# Minibinder substitutions against Stage 0 sporulation protein A homolog

The target was the Stage 0 sporulation protein A homolog from Eubacteriales.

Target sequence: MYRLLIVEDDNIIAGVVSEHLARWGYEVRCTEDFSKVLEDFIRFEPHLVLMDISLPFYNGYYWCAEIRKLSRTPVIFISSAGDNMNIVMAVNMGGDDFVAKPFDLEVLRAKIQALLRRTYAYNEQTSRISTGSKRSSTPWCLAGRPSTIPSGRNSS

Starting minibinder sequence: NPPKTKEEKFQEPMKVNADMMKMFIDPVLKLGEEGMPPEKVEELLKQVFAFFGKQAELIVKAYEQ

Folding the sequences together gives this model.
């Protein structure tokens, strides 16, 4: 139903996220050539992009800017520690949400579902949430600590 | 497929990285002109330089394969 593009150069994280989202009925593709992310976006036509900020060749902010030249497809950034610049960048670069590494797969899925519903299934709801007061960018790692084990440990 | 040599594949992202850094400096300076305290502006600029410095390291790592 929904197509999700994952741009993550850690193959373990990309694999675990991909398998998890596919089990929830998403069609998932992972970028393999990180110099050609925009080509993957154009060919796959995703409904949402999961974009790691720290990538080989070009960072995720660069790719988000390139995507925004073509569309308003929602982008969730995957970010690391040191996030003050990420907040500034999100405000200026049009990112829709953030997920800090390490992240909980179920929380990521919930963010994806909420953003897809808000973006594409709006007509099936009454008026939008008027404030969006619960910002989906609330960090799990507010104290800079991982709260869960990221990908690579399916059983935990 | 020789669309790019290893050096060319390194140099193009490095140029883009520098250009991106410049694009990020201007909004931070504008926030200072709009009243953000100078200490905060300096902190944000340091984070911009740190982020793009780390990105340059990632580009080098990708070139080394």
């Amino acid at each position: 139903m929904y197509r999700l593009l994952i741009v993550e150069d850690d193959n373990i994280i990309a694999g675990v996220v991909s398998e998890h989202l596919a089990r929830w009925g998403y069609e998932v593709r992972c970028t393999e050539d990180f110099s050609k992310v925009l080509e993957d976006f154009i060919r796959f036509e995703p409904h949402l992009v999961l974009m790691d900020i720290s990538l080989p060749f070009y960072n995720g902010y660069y790719w988000c800017a390139e995507i925004r030249k073509l569309s308003r497809t929602p982008v969730i950034f995957i970010s690391s520690a040191g996030d003050n610049m990420n907040i500034v960048m999100a405000v200026n670069m049009g990112g829709d949400d953030f997920v800090a590494k390490p992240f909980d797969l179920e929380v990521l899925r919930a963010k994806i579902q909420a953003l897809l519903r808000r973006t594409y299934a709006y007509n099936e709801q009454t008026s939008r949430i008027s404030t969006g007061s619960k910002r989906s960018s609330t960090p799990w790692c507010l104290a800079g600590r991982p709260s869960t084990i990221p990908s690579g440990r399916n059983s935990s | 497929n020789p669309p790019k040599t290893k050096e060319e594949k390194f140099q193009e992202p490095m140029k883009v990285n520098a250009d991106m850094m410049k694009m990020f400096i201007d909004p931070v300076l504008k926030l200072g002109e709009e009243g953000m305290p100078p200490e905060k502006v300096e902190e944000l600029l340091k984070q911009v330089f740190a982020f793009f410095g780390k990105q340059a390291e990632l580009i080098v790592k990708a070139y080394e394969q």

All structures and binding outcomes described here were computed predictions, and none was measured experimentally.

## V16P

The first variant put proline in place of V16, a residue in the binder's first helix that rested against the target's Y58 and Y62. Predicted binding was weaker than for the starting design, which remained the current lead.

The variant could not be placed reliably on the target, so its contacts were unknown. Proline lacks a backbone amide hydrogen and tends to bend a helix, and it may have distorted the segment facing the two tyrosines.

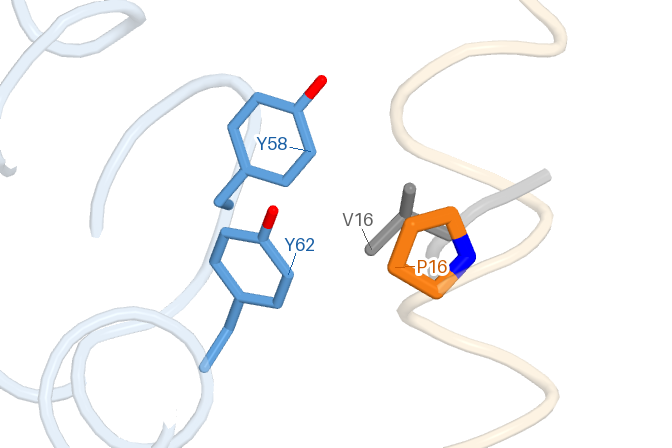
V16P is shown with target residues Y58 and Y62, with the old side chain in gray, the new one in orange and the target's residues in blue. In every panel, a dashed line is a polar contact in that particular model; a bond that most other predictions lack is treated as absent in the text.

## Q47E

In the binder's second helix, Q47 formed a hydrogen bond to the backbone of target M85. Replacing it with glutamate left predicted binding essentially unchanged, and the substitution was not kept.

E47 lay against M85 without that hydrogen bond. Elsewhere, a backbone hydrogen bond appeared between binder M23 and target N92, and binder V28 came into contact with target V88. These gains may have offset the loss of the glutamine's hydrogen bond.

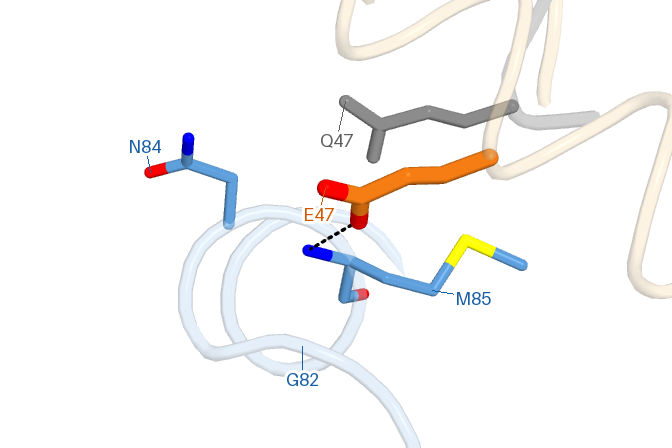
Q47E is shown with target residues G82, N84 and M85.

## I59Q

Binder I59, also in the second helix, sat against the ring of target F57 and was exchanged for glutamine. The modelled interface deteriorated, so the starting design stayed in the lead.

No dependable binding arrangement emerged for this variant. A flexible polar amide was probably a poorer partner for the phenyl ring than the compact hydrocarbon of isoleucine.

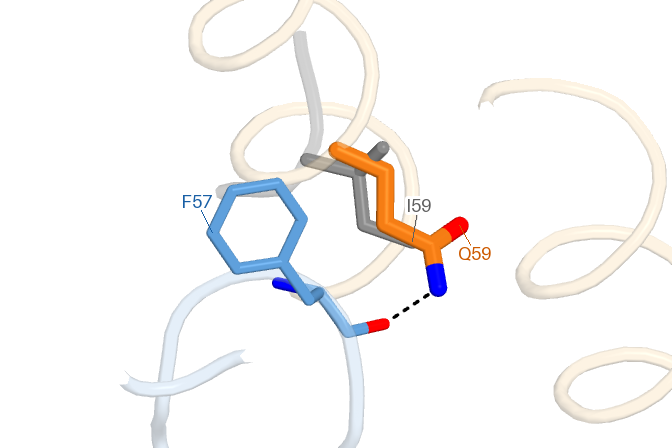
I59Q is shown with target residue F57.

## F24N

F24, in the binder's first helix, touched four target residues: Y61, M85, M89 and M93. With the smaller, polar asparagine in its place, predicted binding was about the same, and the current lead retained phenylalanine.

Of those partners, N24 kept only M89. Removing an aromatic ring from a methionine-rich patch would ordinarily be expected to cost something, and the contacts did not explain why it made so little difference.

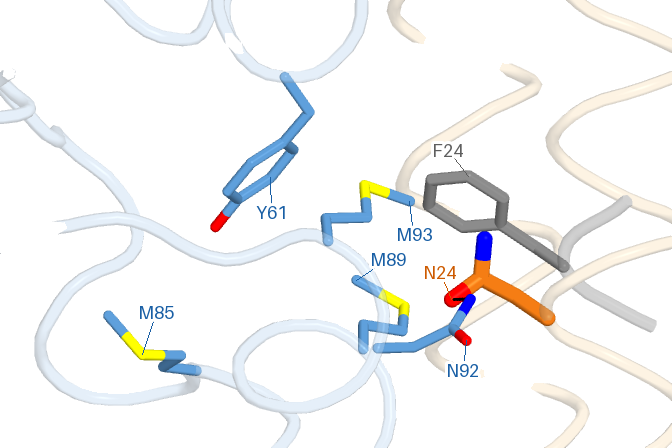
F24N is shown with target residues Y61, M85, M89, N92 and M93.

## I59F

This variant gave binder position 59 a phenylalanine where isoleucine had contacted target F57. The result was weaker predicted binding, and the substitution was dropped.

The position of the binder on the target became uncertain. Since phenylalanine is also hydrophobic, nonpolar character alone did not appear to be enough here. The large, flat ring may have fitted poorly into the space occupied by the branched isoleucine.

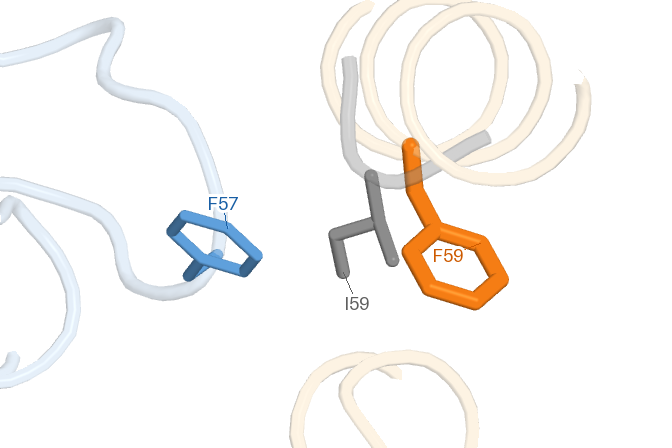
I59F is laid onto the earlier design's pose, with target residue F57 drawn.

## P13D

Aspartate replaced P13, which lay in the binder's first helix against both F57 and Y58 of the target. Predicted binding was much weaker, and the current lead kept its proline.

The prediction gave no trustworthy complex from which to read new contacts. A proline ring can stack closely against aromatic rings, whereas aspartate is charged and costly to remove from water. The substitution probably both removed favorable packing and pushed a charge against a largely nonpolar surface.

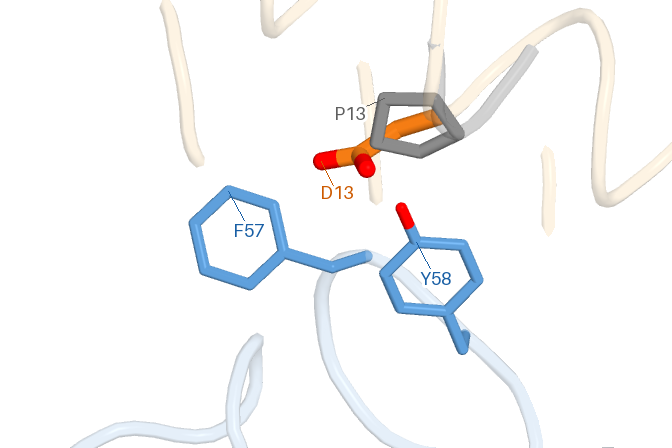
P13D is laid onto the earlier design's pose, with target residues F57 and Y58 drawn.

## V16R

Binder V16, the valine resting on target Y58 and Y62, was next changed to arginine. Relative to the starting design, the modelled interface deteriorated, and valine stayed.

This variant had no well-defined placement on the target. Arginine suits helices, so backbone distortion was a less likely cause than it had been with proline. Together, the two variants suggested that this site favored a compact nonpolar side chain on an undisturbed helix.

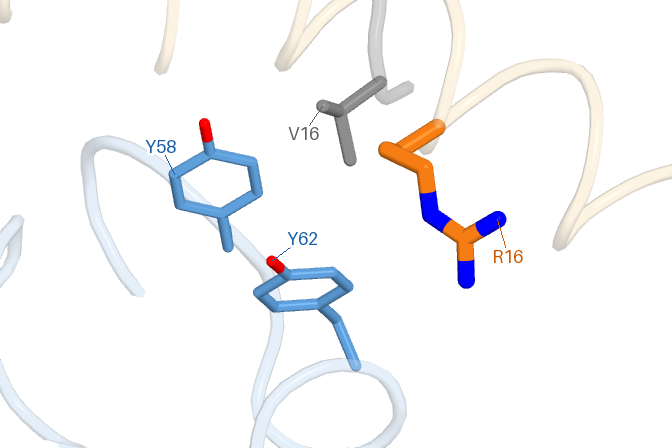
V16R is shown with target residues Y58 and Y62.

## I59M

Methionine was substituted for binder I59, the neighbor of target F57. Predicted binding weakened, leaving the starting design as the current lead.

The modelled complex was too uncertain to show what M59 touched. Methionine is nonpolar and close to isoleucine in size, but it is unbranched and more flexible. Glutamine, phenylalanine and methionine all lack isoleucine's branch next to the backbone, so its particular shape and stiffness may have been what suited F57.

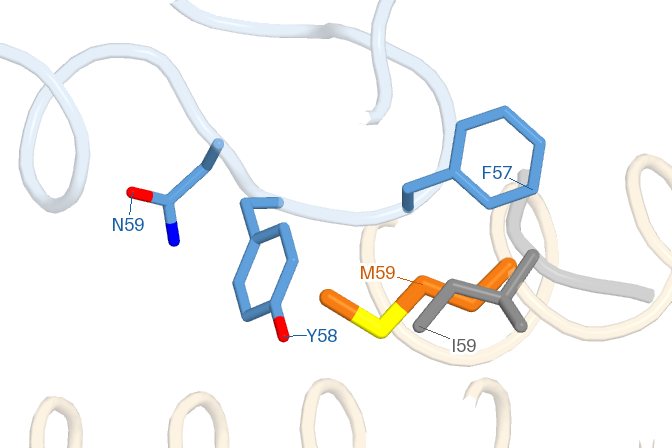
I59M is shown with target residues F57, Y58 and N59.

## E64Q

E64, near the end of the binder's second helix, had no consistent contact with the target. Changing it to glutamine made predicted binding stronger, and the E64Q variant became the current lead.

Q64 did not engage the target consistently either, so direct contacts did not account for the gain. One possibility was that removing a negative charge near the helix's C-terminus, where such a charge opposes the helix dipole, steadied the binder.

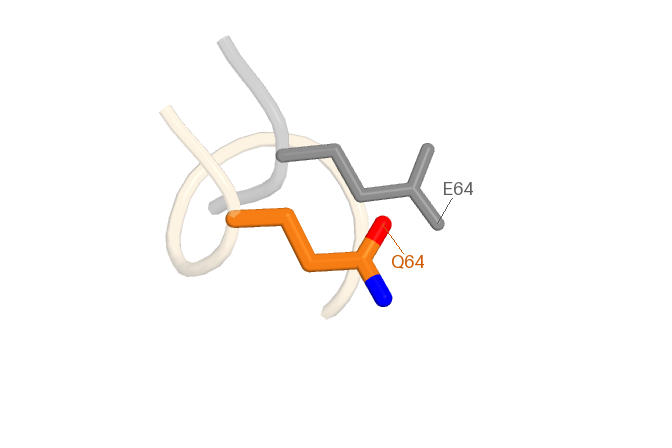
E64Q is shown with no target residue close enough to be drawn.

## F52W

On the E64Q lead, tryptophan replaced F52, a second-helix residue that only grazed target N59. Predicted binding came out weaker, and F52 was retained.

W52 made fuller contact with target N59 and also reached Y61, so the added packing did not translate into a benefit. Binder F51 had already occupied both of these residues in the starting design, and the bulky indole may have crowded that arrangement.

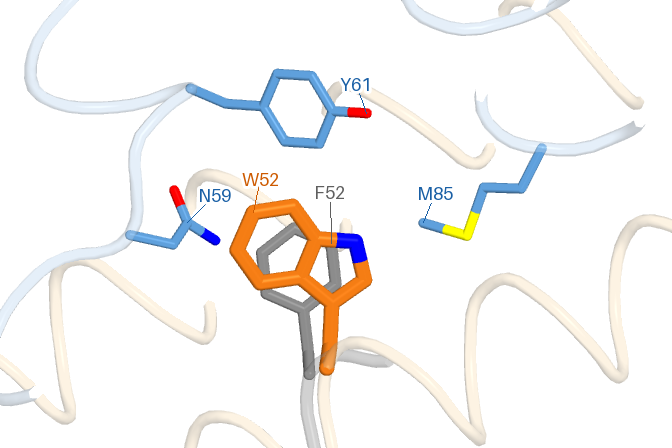
F52W is shown with target residues N59, Y61 and M85.

## E12R

E12, in the binder's first helix, made only marginal contact with target Y58. When it became arginine, the modelled interface improved, making E12R/E64Q the current lead.

R12 formed a hydrogen bond to Y58. Arginine reaches farther than glutamate, and its guanidinium group can donate hydrogen bonds to a tyrosine hydroxyl. The gain plausibly came from adding this polar link at the edge of the aromatic patch covered by binder P13 and V16.

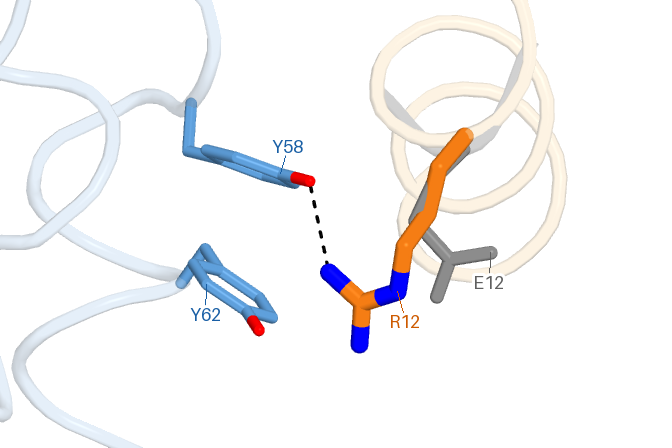
E12R is shown with target residues Y58 and Y62.

## E8L

One helical turn before R12, binder E8 lightly brushed target Y58. Leucine at this position produced much weaker predicted binding than the E12R/E64Q lead, and it was not carried forward.

No reliable bound arrangement was found, and the glutamate's slight contact did not explain so large a loss. E8 may have mattered within the binder, for example by pairing with nearby positive residues such as R12.

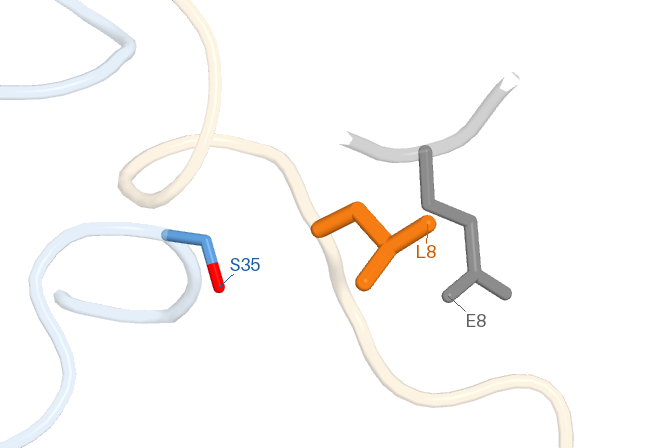
E8L is laid onto the earlier design's pose, with target residue S35 drawn.

## P13D on the E12R/E64Q lead

The exchange of binder P13 for aspartate was repeated on the current lead, again removing the ring that lay against target F57 and Y58. The modelled interface deteriorated sharply, and proline was kept.

As before, the binder could not be positioned with confidence. The two accepted substitutions did not compensate, which supported the view that these aromatic residues were poorly matched by a carboxylate at position 13.

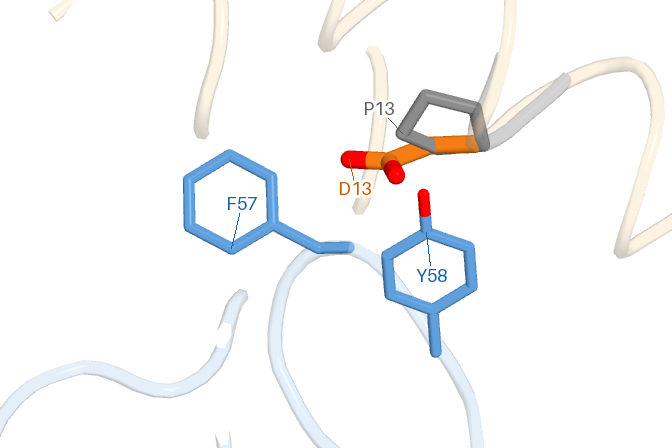
P13D is overlaid on the earlier design's pose beside target residues F57 and Y58.

## E8K

Lysine reversed the charge of binder E8, the glutamate at the fringe of target Y58. Predicted binding fell far below that of the current lead, which stayed as it was.

The variant's contacts could not be assigned reliably. Both a nonpolar and a positive replacement had now caused large losses, pointing to the missing negative charge as a possible common cause. That remained an inference, since no substantial target contact supported it.

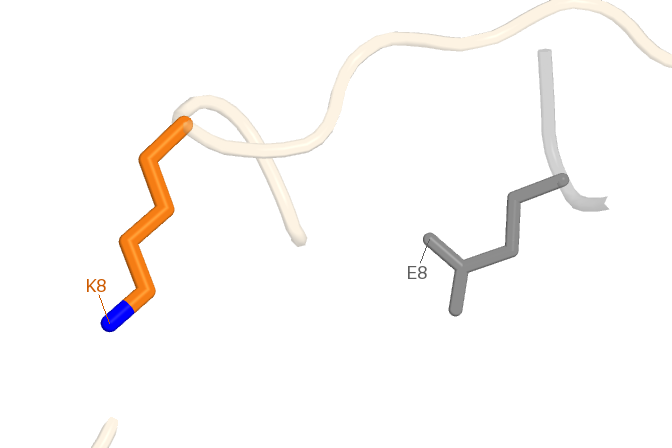
E8K is laid onto the earlier design's pose, with no target residue close enough to be drawn.

## P27K

P27 lay in the later part of the binder's first helix, just within reach of target N92, and was replaced by lysine. Predicted binding strengthened, and E12R/P27K/E64Q became the current lead.

K27 rested against target V91, and the surrounding contacts shifted. Binder M23 gained target M93, while binder F24 gained I87 and V91 and gave up M89. Binder F51 lost its contact with target M85.

The hydrocarbon portion of lysine can cover a valine while its charged tip stays in water. Removing proline may also have let the helix settle differently against this region, and the variant did not distinguish between the two effects.

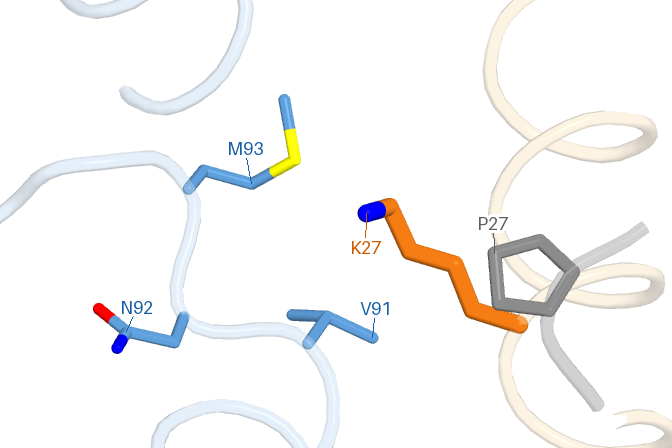
P27K is shown with target residues V91, N92 and M93.

## P13L

On the new lead, leucine took the place of binder P13 beside target F57 and Y58. A large deterioration of the modelled interface followed, and the substitution was discarded.

The prediction did not settle on a credible complex. Because leucine is nonpolar, the charge of aspartate could not be the whole explanation for this position's sensitivity. Proline's compact ring, or the local backbone shape it imposed, was more likely what both replacements lacked.

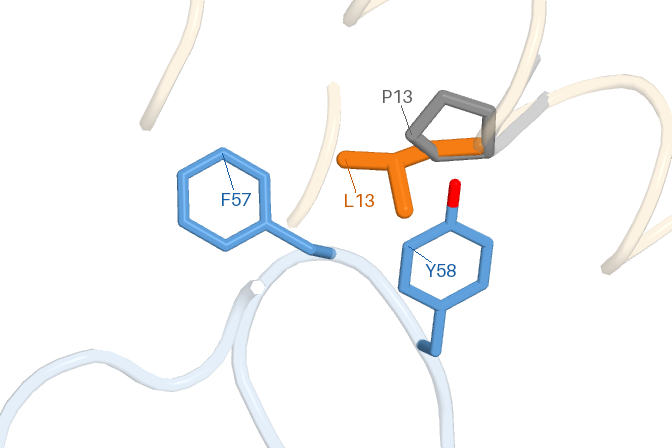
P13L is laid onto the earlier design's pose, with target residues F57 and Y58 drawn.

## E43Q

E43, in the binder's second helix, had a glancing contact with target N86. Conversion to glutamine made no appreciable difference to predicted binding, so the current lead kept glutamate.

Q43 had no persistent target partner, and the contact between binder L31 and target A90 disappeared. Neither the charge at position 43 nor that contact appeared to be decisive.

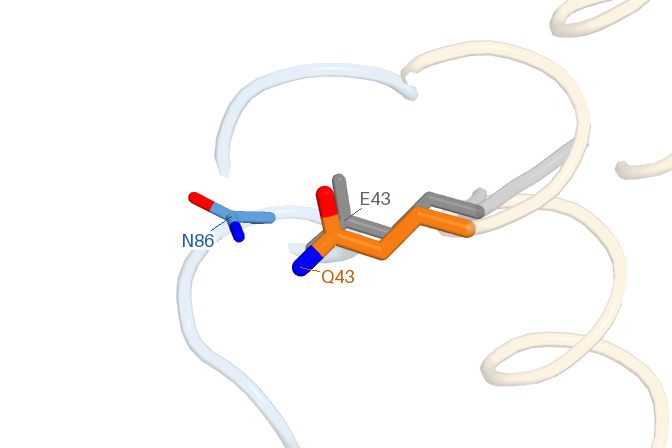
E43Q is shown with target residue N86.

## E12R/P27K/E64Q

The best design overall carried E12R/P27K/E64Q, each of which had improved on the lead when introduced alone. Its predicted binding was much stronger than that of the starting design, and its interface was modelled with confidence.

Final minibinder sequence: NPPKTKEEKFQRPMKVNADMMKMFIDKVLKLGEEGMPPEKVEELLKQVFAFFGKQAELIVKAYQQ

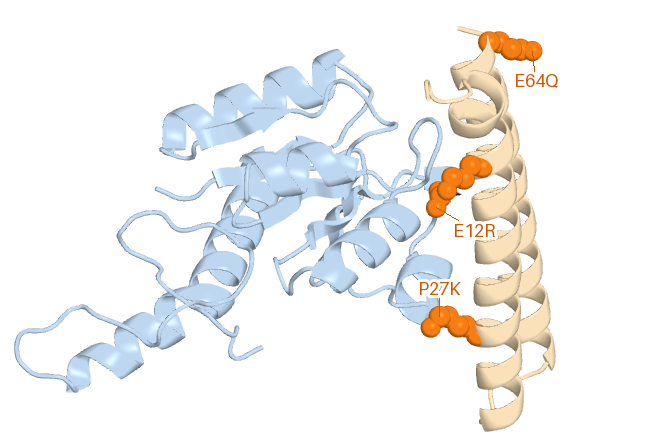
The whole final complex is shown with the target in pale blue, the binder in pale orange and the side chains of E12R/P27K/E64Q as orange spheres.

## What the predictions favored

The predictions favored compact nonpolar side chains against the target's aromatic F57, Y58 and Y62. Binder P13 lay on F57 and Y58, V16 on Y58 and Y62, and I59 on F57, and every replacement tried at these three positions weakened predicted binding. At the edge of this patch, a long hydrogen-bond donor suited position 12, where arginine bonded to both Y58 and Y62 in the final model.

Other binder residues filled out the interface but were never varied. M20 contacted target Y61 and Y62, F51 covered I53, N59 and Y61, and Q55 hydrogen-bonded to the backbone of L55. Binder K9, L58 and A62 lined the target loop from S54 to F57.

A second, mostly nonpolar target surface around I87, A90, V91 and M93 was met by binder M23, F24, K27, L31, L44 and Q47. Lysine was preferred to proline at position 27, while positions 24 and 47 had each tolerated a substitution in the starting design. Outside the main contacts, the predictions favored glutamate at position 8 and glutamine over glutamate at position 64.

The changes to avoid, according to the predictions, were replacing binder P13 or E8 above all, followed by proline or arginine at position 16, glutamine, phenylalanine or methionine at position 59, and the extra bulk of tryptophan at position 52.